Biochemist: The target is a nuclear transport factor 2 family protein from a Chloroflexota bacterium. The site lies mostly on its beta strands and adjoining loops, and the design is a 63-residue minibinder with three helices.

The target sequence is: MGSRRSNMAEAGTKLSLDQKIQTIRDGFEAFKRGDLKAVAELFTDDAVWHGRGSTKFGGDFKGKDAVMGNMAQFAQTFQDIRLDIHDILANDKHVVALVNSSVKRDGKTYPDQQTFVFHLNDRGKTTETWVASDTEQLKKSLES

The starting binder is: MKLSKKEQNNAFNEFYEAIEEVLEALSDLSKKQRKALGKFLFSLYRKDPKGVIEMLKEIRESQ

The predicted pose of the binder on its target:
């Protein structure tokens, strides 16, 4: 009785928990290699990204174009972005990624422990994202 | 700002209640996974308790 766990769901059908986890893991890998076009395919056209804090990365980014613009700006602002996935958890509606991260700017490294929460629709596309991160560390990274 | 021990205990209880509601929505997590999620969120909660609680409420309401 062997169905492959890495096997992707048929087009447009409901994903298993393992497939949801793999979809989000693939998204982080695409971001790490700079493939923002691949990242964009993981979001619905009306997706919302909930950033926190007082920096330009905080607040709500509504619509895929705004979400991807925020990611592109992040990638352009920081050097040596590291995202080390500690674990990815899922249920029917949400995927949670626990990420040890760091960014570099002006020769200084800013580590963080981030929690990403993704709300997925039945096709495995992300409709909402919440990011819990060290907003004071992020603010410091932008002030120098 | 440094909280007193009583204020720290009250803040932790509020955080614990909020995360338990989210953890119930994330059902089927192992005990190890719940602890890891709790540790990650608590490390951020200590630095920004209002922001983390706000986020957890938004996630709960997105259901």
């Amino acid at each position: 009785m062997g169905s492959r766990r890495s096997n992707m769901a048929e087009a447009g059908t409901k994903l298993s928990l393992d497939q949801k986890i793999q979809t989000i893991r693939d998204g982080f890998e695409a971001f790490k290699r700079g493939d923002l076009k691949a990242v964009a395919e993981l979001f619905t056209d009306d997706a919302v990204w909930h950033g926190r804090g007082s920096t330009k990365f905080g607040g709500d980014f509504k619509g895929k174009d705004a979400v991807m613009g925020n990611m592109a700006q992040f990638a352009q602002t920081f050097q040596d972005i590291r995202l080390d996935i500690h674990d990815i958890l899922a249920n029917d509606k949400h995927v949670v990624a626990l990420v040890n991260s760091s960014v570099k700017r002006d020769g200084k490294t800013y580590p963080d422990q981030q929690t990403f929460v993704f709300h997925l629709n039945d096709r495995g596309k992300t409709t909402e994202t919440w990011v819990a991160s060290d907003t004071e560390q992020l603010k410091k990274s932008l002030e120098s | 700002m440094k909280l007193s021990k009583k204020e720290q205990n009250n803040a932790f209880n509020e955080f614990y209640e909020a995360i338990e509601e989210v953890l119930e929505a994330l059902s089927d997590l192992s005990k190890k996974q719940r602890k890891a999620l709790g540790k990650f969120l608590f490390s951020l909660y200590r630095k920004d308790p209002k922001g983390v609680i706000e986020m957890l409420k938004e996630i709960r309401e997105s259901q």

Structural biologist: All the structures and binding outcomes we discuss are computed, not measured. Each mutant is built on the best design so far, the baseline, and compared with it.

Biochemist: The binder's last residue, Q63, only grazes the target's K93 and H94. Assume Q63L is introduced. Is binding predicted to drop?

Structural biologist: Yes, it's predicted to drop, and the mutant has no reliable placement on the target. The faint original contacts don't explain why.

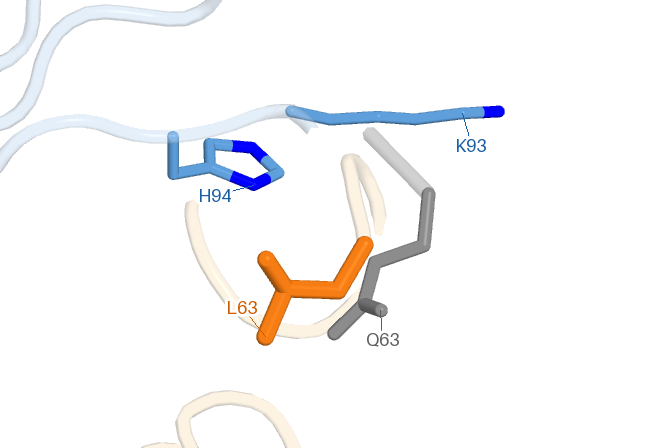
Q63L near target K93 and H94, with the old side chain in gray, the new one in orange and target residues in blue. The close-ups each come from a single predicted structure, whose polar contacts are dashed; the text counts only contacts that most of the models share.

Biochemist: Q33, in the binder's second helix, rests against target L89. After Q33V, how well does it bind?

Structural biologist: Probably less well than before, with no dependable model of the complex. Valine is shorter and less suited to helices, so it may lose reach or unsettle this one.

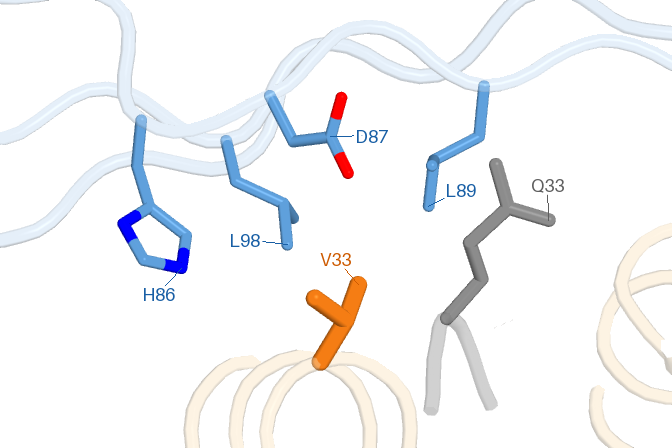
Q33V with target H86, D87, L89 and L98.

Biochemist: Binder L26, in the first helix, touches target H94, while E58, in the third, forms a salt bridge with target R52. Suppose L26H+E58Y is introduced. What happens to binding?

Structural biologist: It's expected to weaken, and the binder's position becomes uncertain. Making a hydrophobic contact more polar or removing a charge pair could each hurt, but this mutant can't separate them.

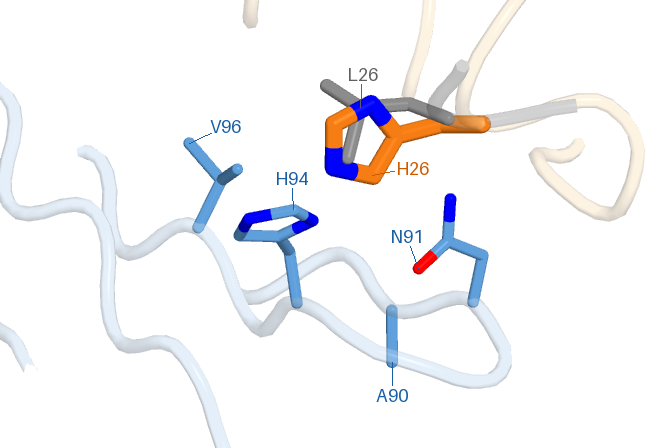
L26H, overlaid on the baseline's pose, with target A90, N91, H94 and V96.

Biochemist: Back at binder Q63, with its light touch on target K93 and H94, is Q63Y predicted to lower binding?

Structural biologist: No, it's predicted to stay level, so the baseline stands. The tyrosine lies against target H94. Its flat ring may suit that histidine better than leucine does, without offering a net gain.

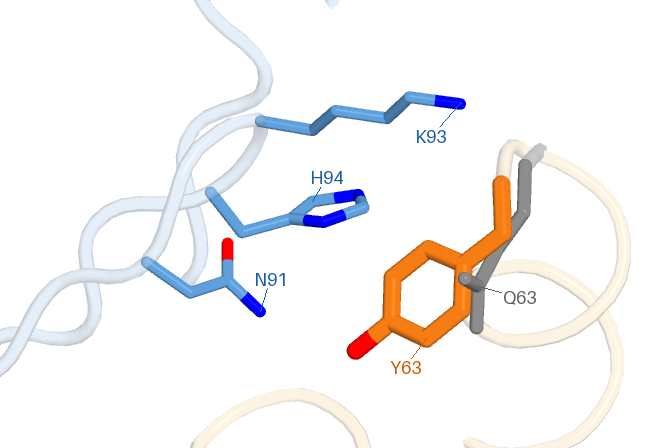
Q63Y with target N91, K93 and H94.

Biochemist: S62, in the binder's third helix, sits against target W130. How well does the S62M mutant bind?

Structural biologist: Less well, by the prediction, which finds no convincing bound arrangement. A long, nonpolar side chain may be hard to accommodate there.

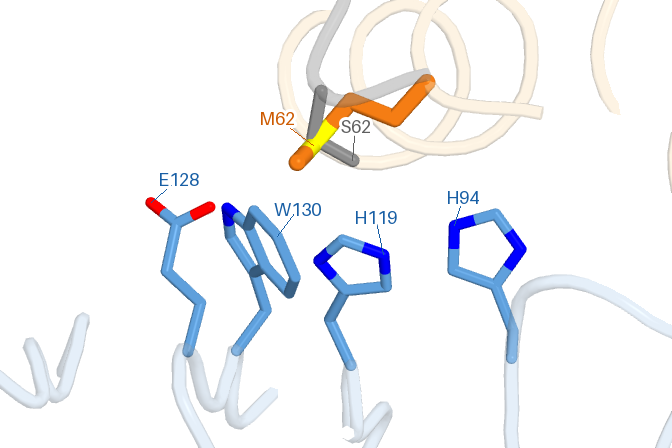
S62M with target H94, H119, E128 and W130.

Biochemist: K47, in the binder's second helix, makes a salt bridge with target D134. Suppose we introduce K47H. What happens?

Structural biologist: Predicted binding weakens, and the new contacts can't be trusted. Histidine is shorter and mostly uncharged at neutral pH, so it probably can't replace lysine as the aspartate's partner.

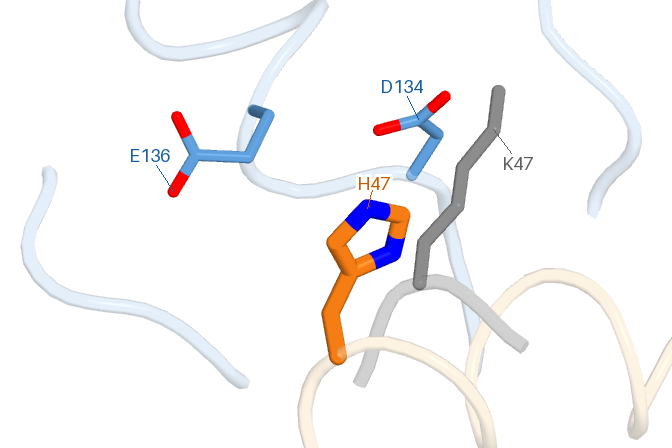
K47H with target D134 and E136.

Biochemist: In the binder's third helix, M55 contacts target W130 and A132, and S62 also meets W130. Assume M55F+S62D is introduced. Is binding predicted to drop?

Structural biologist: No, it's predicted to rise, and this becomes the baseline. F55 keeps methionine's partners and adds target T115, V117 and V131. D62 stays against W130 and hydrogen bonds to target H94 and H119, though it lies near the like charge of target E128. The backbone of binder Q63 also gains a hydrogen bond to target K93. Broader hydrophobic packing and new polar bonds may both help, but neither substitution can take the credit alone.

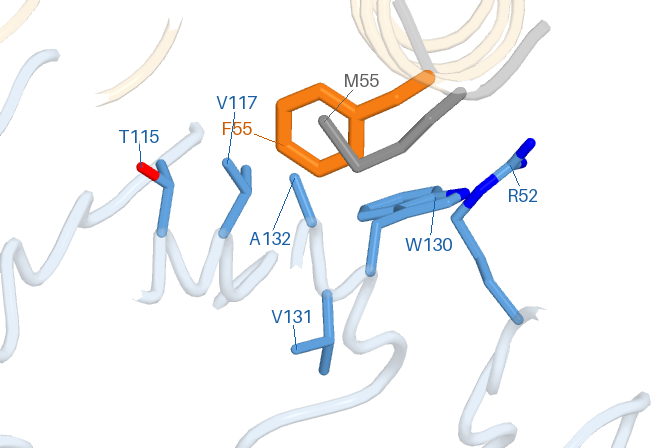
M55F with target R52, T115, V117, W130, V131 and A132.

Biochemist: F40, in the binder's second helix, lies across target H86, L98, V99 and Q113. After F40Q, how well does it bind?

Structural biologist: Less well than before, the model suggests. Glutamine still touches L98 and hydrogen bonds to target H86, T115 and the Q114 backbone. But binder S43 loses its hydrogen bond to Q113, and binder L44 loses contact with target D134. The new bonds apparently don't repay the loss of the ring's packing.

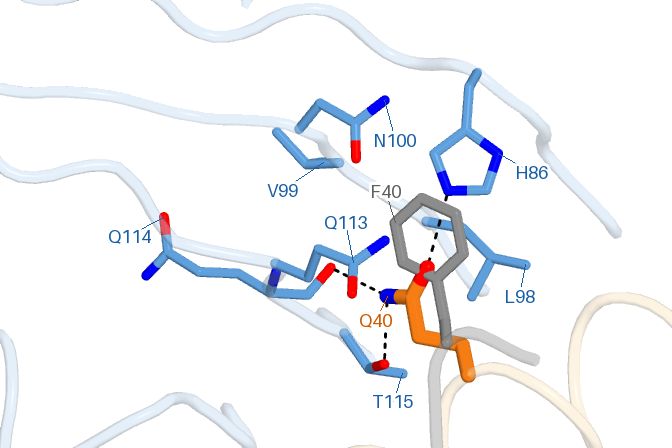
F40Q with target H86, L98, V99, N100, Q113, Q114 and T115.

Biochemist: Next door, binder L41 leans on target T115. Suppose L41F is introduced. What happens to binding?

Structural biologist: It's expected to weaken, with no well-defined complex. The larger, rigid ring may not fit the space that leucine occupies.

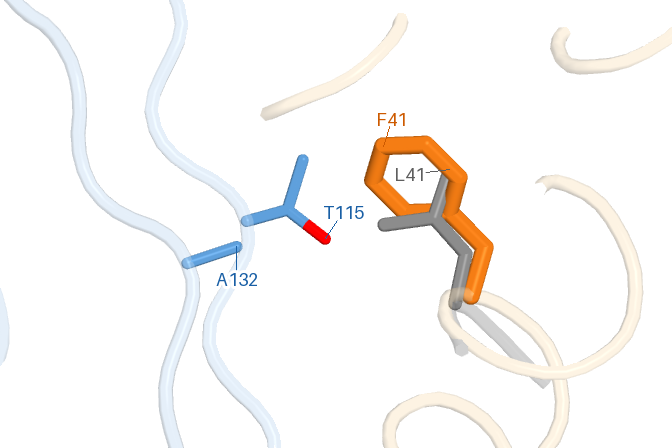
L41F with target T115 and A132.

Biochemist: Binder F55 covers target T115, V117, W130, V131 and A132, and I59, a helical turn along, shares V117 and W130. Assume F55S+I59Q is introduced. Is binding predicted to drop?

Structural biologist: Yes, it's predicted to drop sharply, and the binder can't be placed with confidence. Two hydrophobic side chains become polar, which probably strips the cover from a largely nonpolar patch. How much each contributes is unknown.

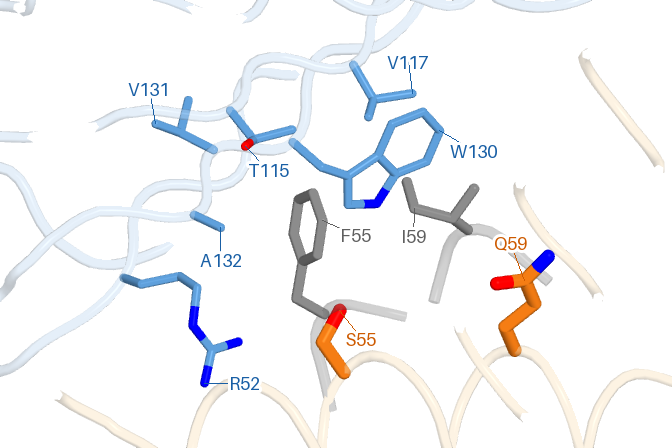
F55S+I59Q, overlaid on the baseline's pose, with target R52, T115, V117, W130, V131 and A132.

Biochemist: L44, in the binder's second helix, touches target A132, S133 and D134. After L44Q, how well does it bind?

Structural biologist: It's predicted to bind better, so L44Q joins the baseline. Glutamine keeps those contacts and hydrogen bonds to target D112 and the backbone of Q113 and D134. Binder K47 now also presses against D134 and binder E58 regains its salt bridge with target R52, while binder S43 loses its bond to Q113. Glutamine seems to suit this spot because it satisfies polar groups without sacrificing packing.

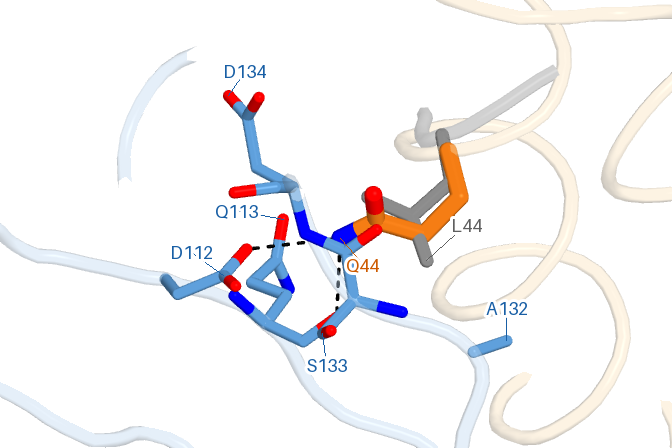
L44Q with target D112, Q113, A132, S133 and D134.

Biochemist: In this baseline, binder F40 contacts target H86, L98, V99, N100 and Q113. Suppose F40Q is introduced here, alongside Q44. What happens?

Structural biologist: Computed binding weakens greatly. Q40 again touches L98 and bonds to target H86, T115 and the Q114 backbone. Binder S43 recovers its bond to Q113, and Q44 gains bonds to target T115 and the A132 backbone, but loses its D112 bond and S133 contact. Binder L26 also parts from target V96. Again, hydrogen bonds seem a poor substitute for the ring.

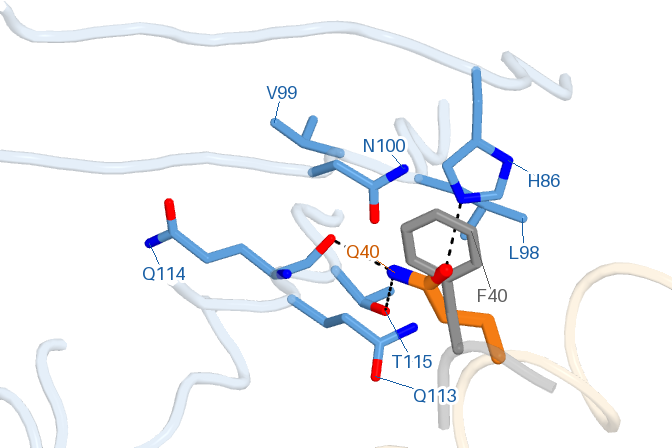
F40Q in the binder carrying Q44, with target H86, L98, V99, N100, Q113, Q114 and T115.

Biochemist: The baseline's L26 now sits against target A90, N91 and V96. Assume L26F is introduced. Is binding predicted to drop?

Structural biologist: No, it's predicted to rise, and L26F is carried forward. Phenylalanine holds those contacts and also reaches target L89. The extra hydrophobic coverage probably explains the gain, which comes even though binder E58 loses its salt bridge with target R52.

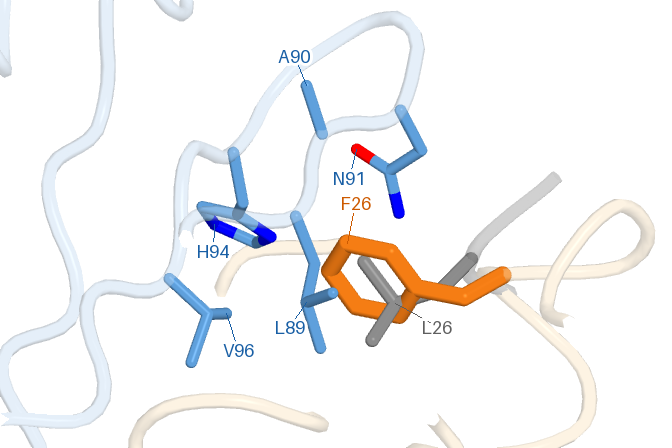
L26F with target L89, A90, N91, H94 and V96.

Biochemist: Binder I59 nestles against target V117 and W130. After I59M, how well does it bind?

Structural biologist: Probably less well than before. In the model, methionine keeps V117 but loses W130, suggesting that isoleucine's branched shape matters as well as its hydrophobicity.

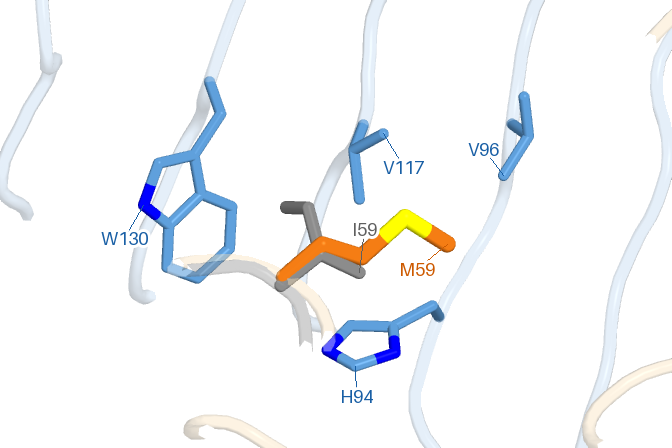
I59M with target H94, V96, V117 and W130.

Biochemist: Suppose F40Y is introduced, where the binder's ring meets target H86, L98, V99, N100 and Q113. What happens to binding?

Structural biologist: Little change is predicted, so the baseline keeps F40. Tyrosine preserves most of the packing and meets N100 through a hydrogen bond instead. The ring seems to do the work, with the hydroxyl merely tolerated.

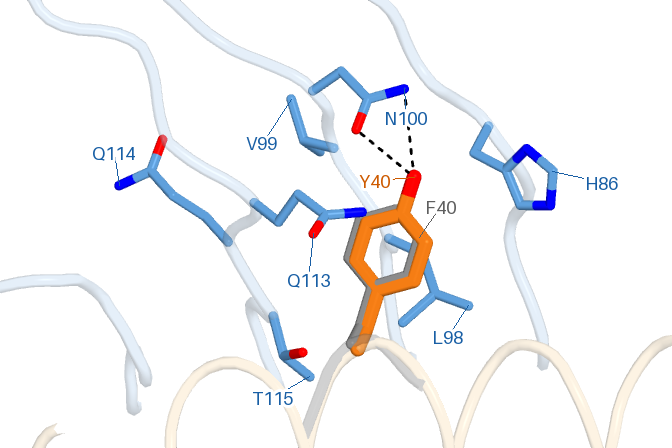
F40Y with target H86, L98, V99, N100, Q113, Q114 and T115.

Biochemist: Assume that same phenylalanine, with the same partners, takes the substitution F40N. Is binding predicted to drop?

Structural biologist: Yes, it's predicted to drop steeply. Asparagine hydrogen bonds to target T115 and the Q114 backbone, but of the ring's packing partners only L98 remains. Like glutamine, it probably covers too little of this surface.

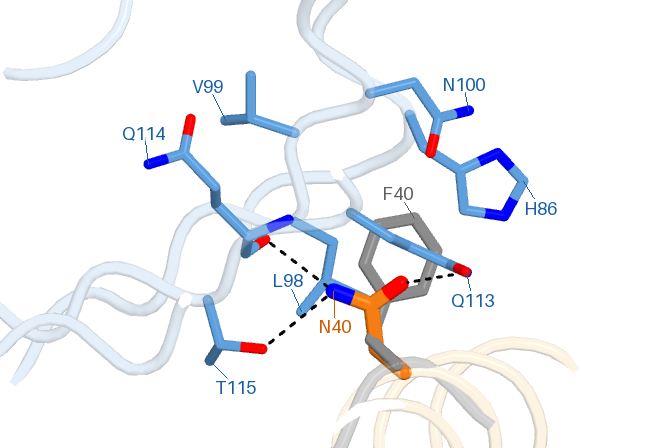
F40N with target H86, L98, V99, N100, Q113, Q114 and T115.

Biochemist: L29, in the loop between the binder's first two helices, touches target L89. After L29S, how well does it bind?

Structural biologist: Better than before, by the prediction, so this becomes the baseline. Serine still touches L89, and binder Q33 gains contact with target D87. A small polar residue may let the loop settle more favorably, though the contacts explain the gain only partly.

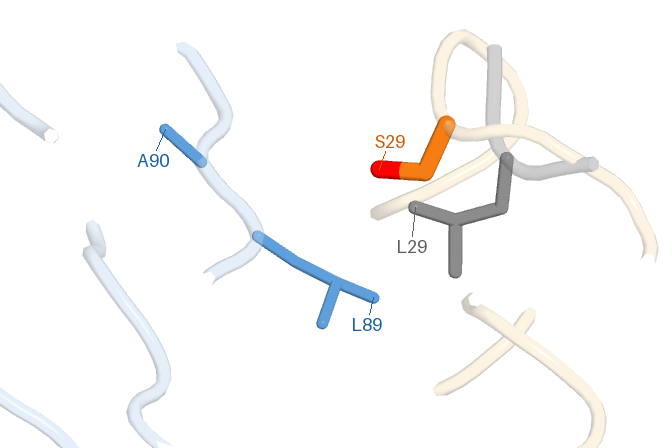
L29S with target L89 and A90.

Biochemist: Which design comes out best overall?

Structural biologist: The one carrying L26F+L29S+L44Q+M55F+S62D. It's predicted to bind far better than the starting design, and its interface is modelled with confidence.

Its sequence is: MKLSKKEQNNAFNEFYEAIEEVLEAFSDSSKKQRKALGKFLFSQYRKDPKGVIEFLKEIREDQ

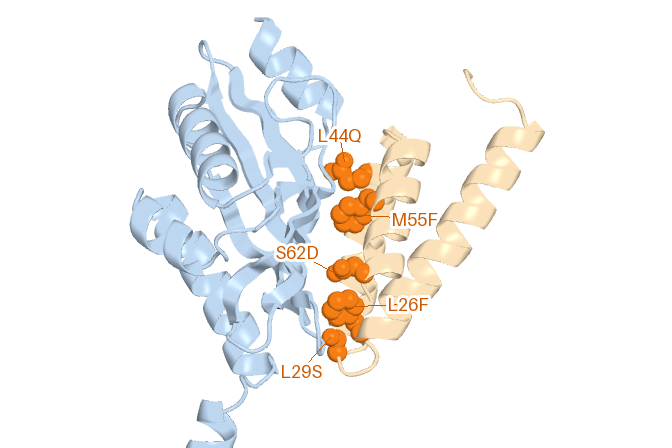
The whole final complex, with the target in pale blue, the binder in pale orange and side chains that differ from the start as orange spheres.

Biochemist: So what does this target want from a binder?

Structural biologist: The predictions favor well-fitted hydrophobic side chains across its strands. That means an aromatic ring at binder position 40, phenylalanine or tyrosine, over target H86, L98, V99 and Q113, and phenylalanine at 26 against target L89 and V96. Binder F55 and the branched I59 cover target V117 and W130, although position 55 is only ever changed together with another.

Around that core, they favor polar residues with partners in reach: binder Q44 for target D112 and the nearby backbone, binder K47 for target D134, and binder D62, in combination with F55, for target H94 and H119. In the binder's loop, serine is preferred to leucine at 29.

They disfavor swapping the ring at 40 for an amide, even one that makes hydrogen bonds, and turning 55 and 59 polar together. They also count against phenylalanine at 41, methionine at 59 or 62, valine at 33, histidine at 47, leucine at 63 and the pair L26H+E58Y. On this surface, new hydrogen bonds appear to help predicted binding only where the packing is preserved.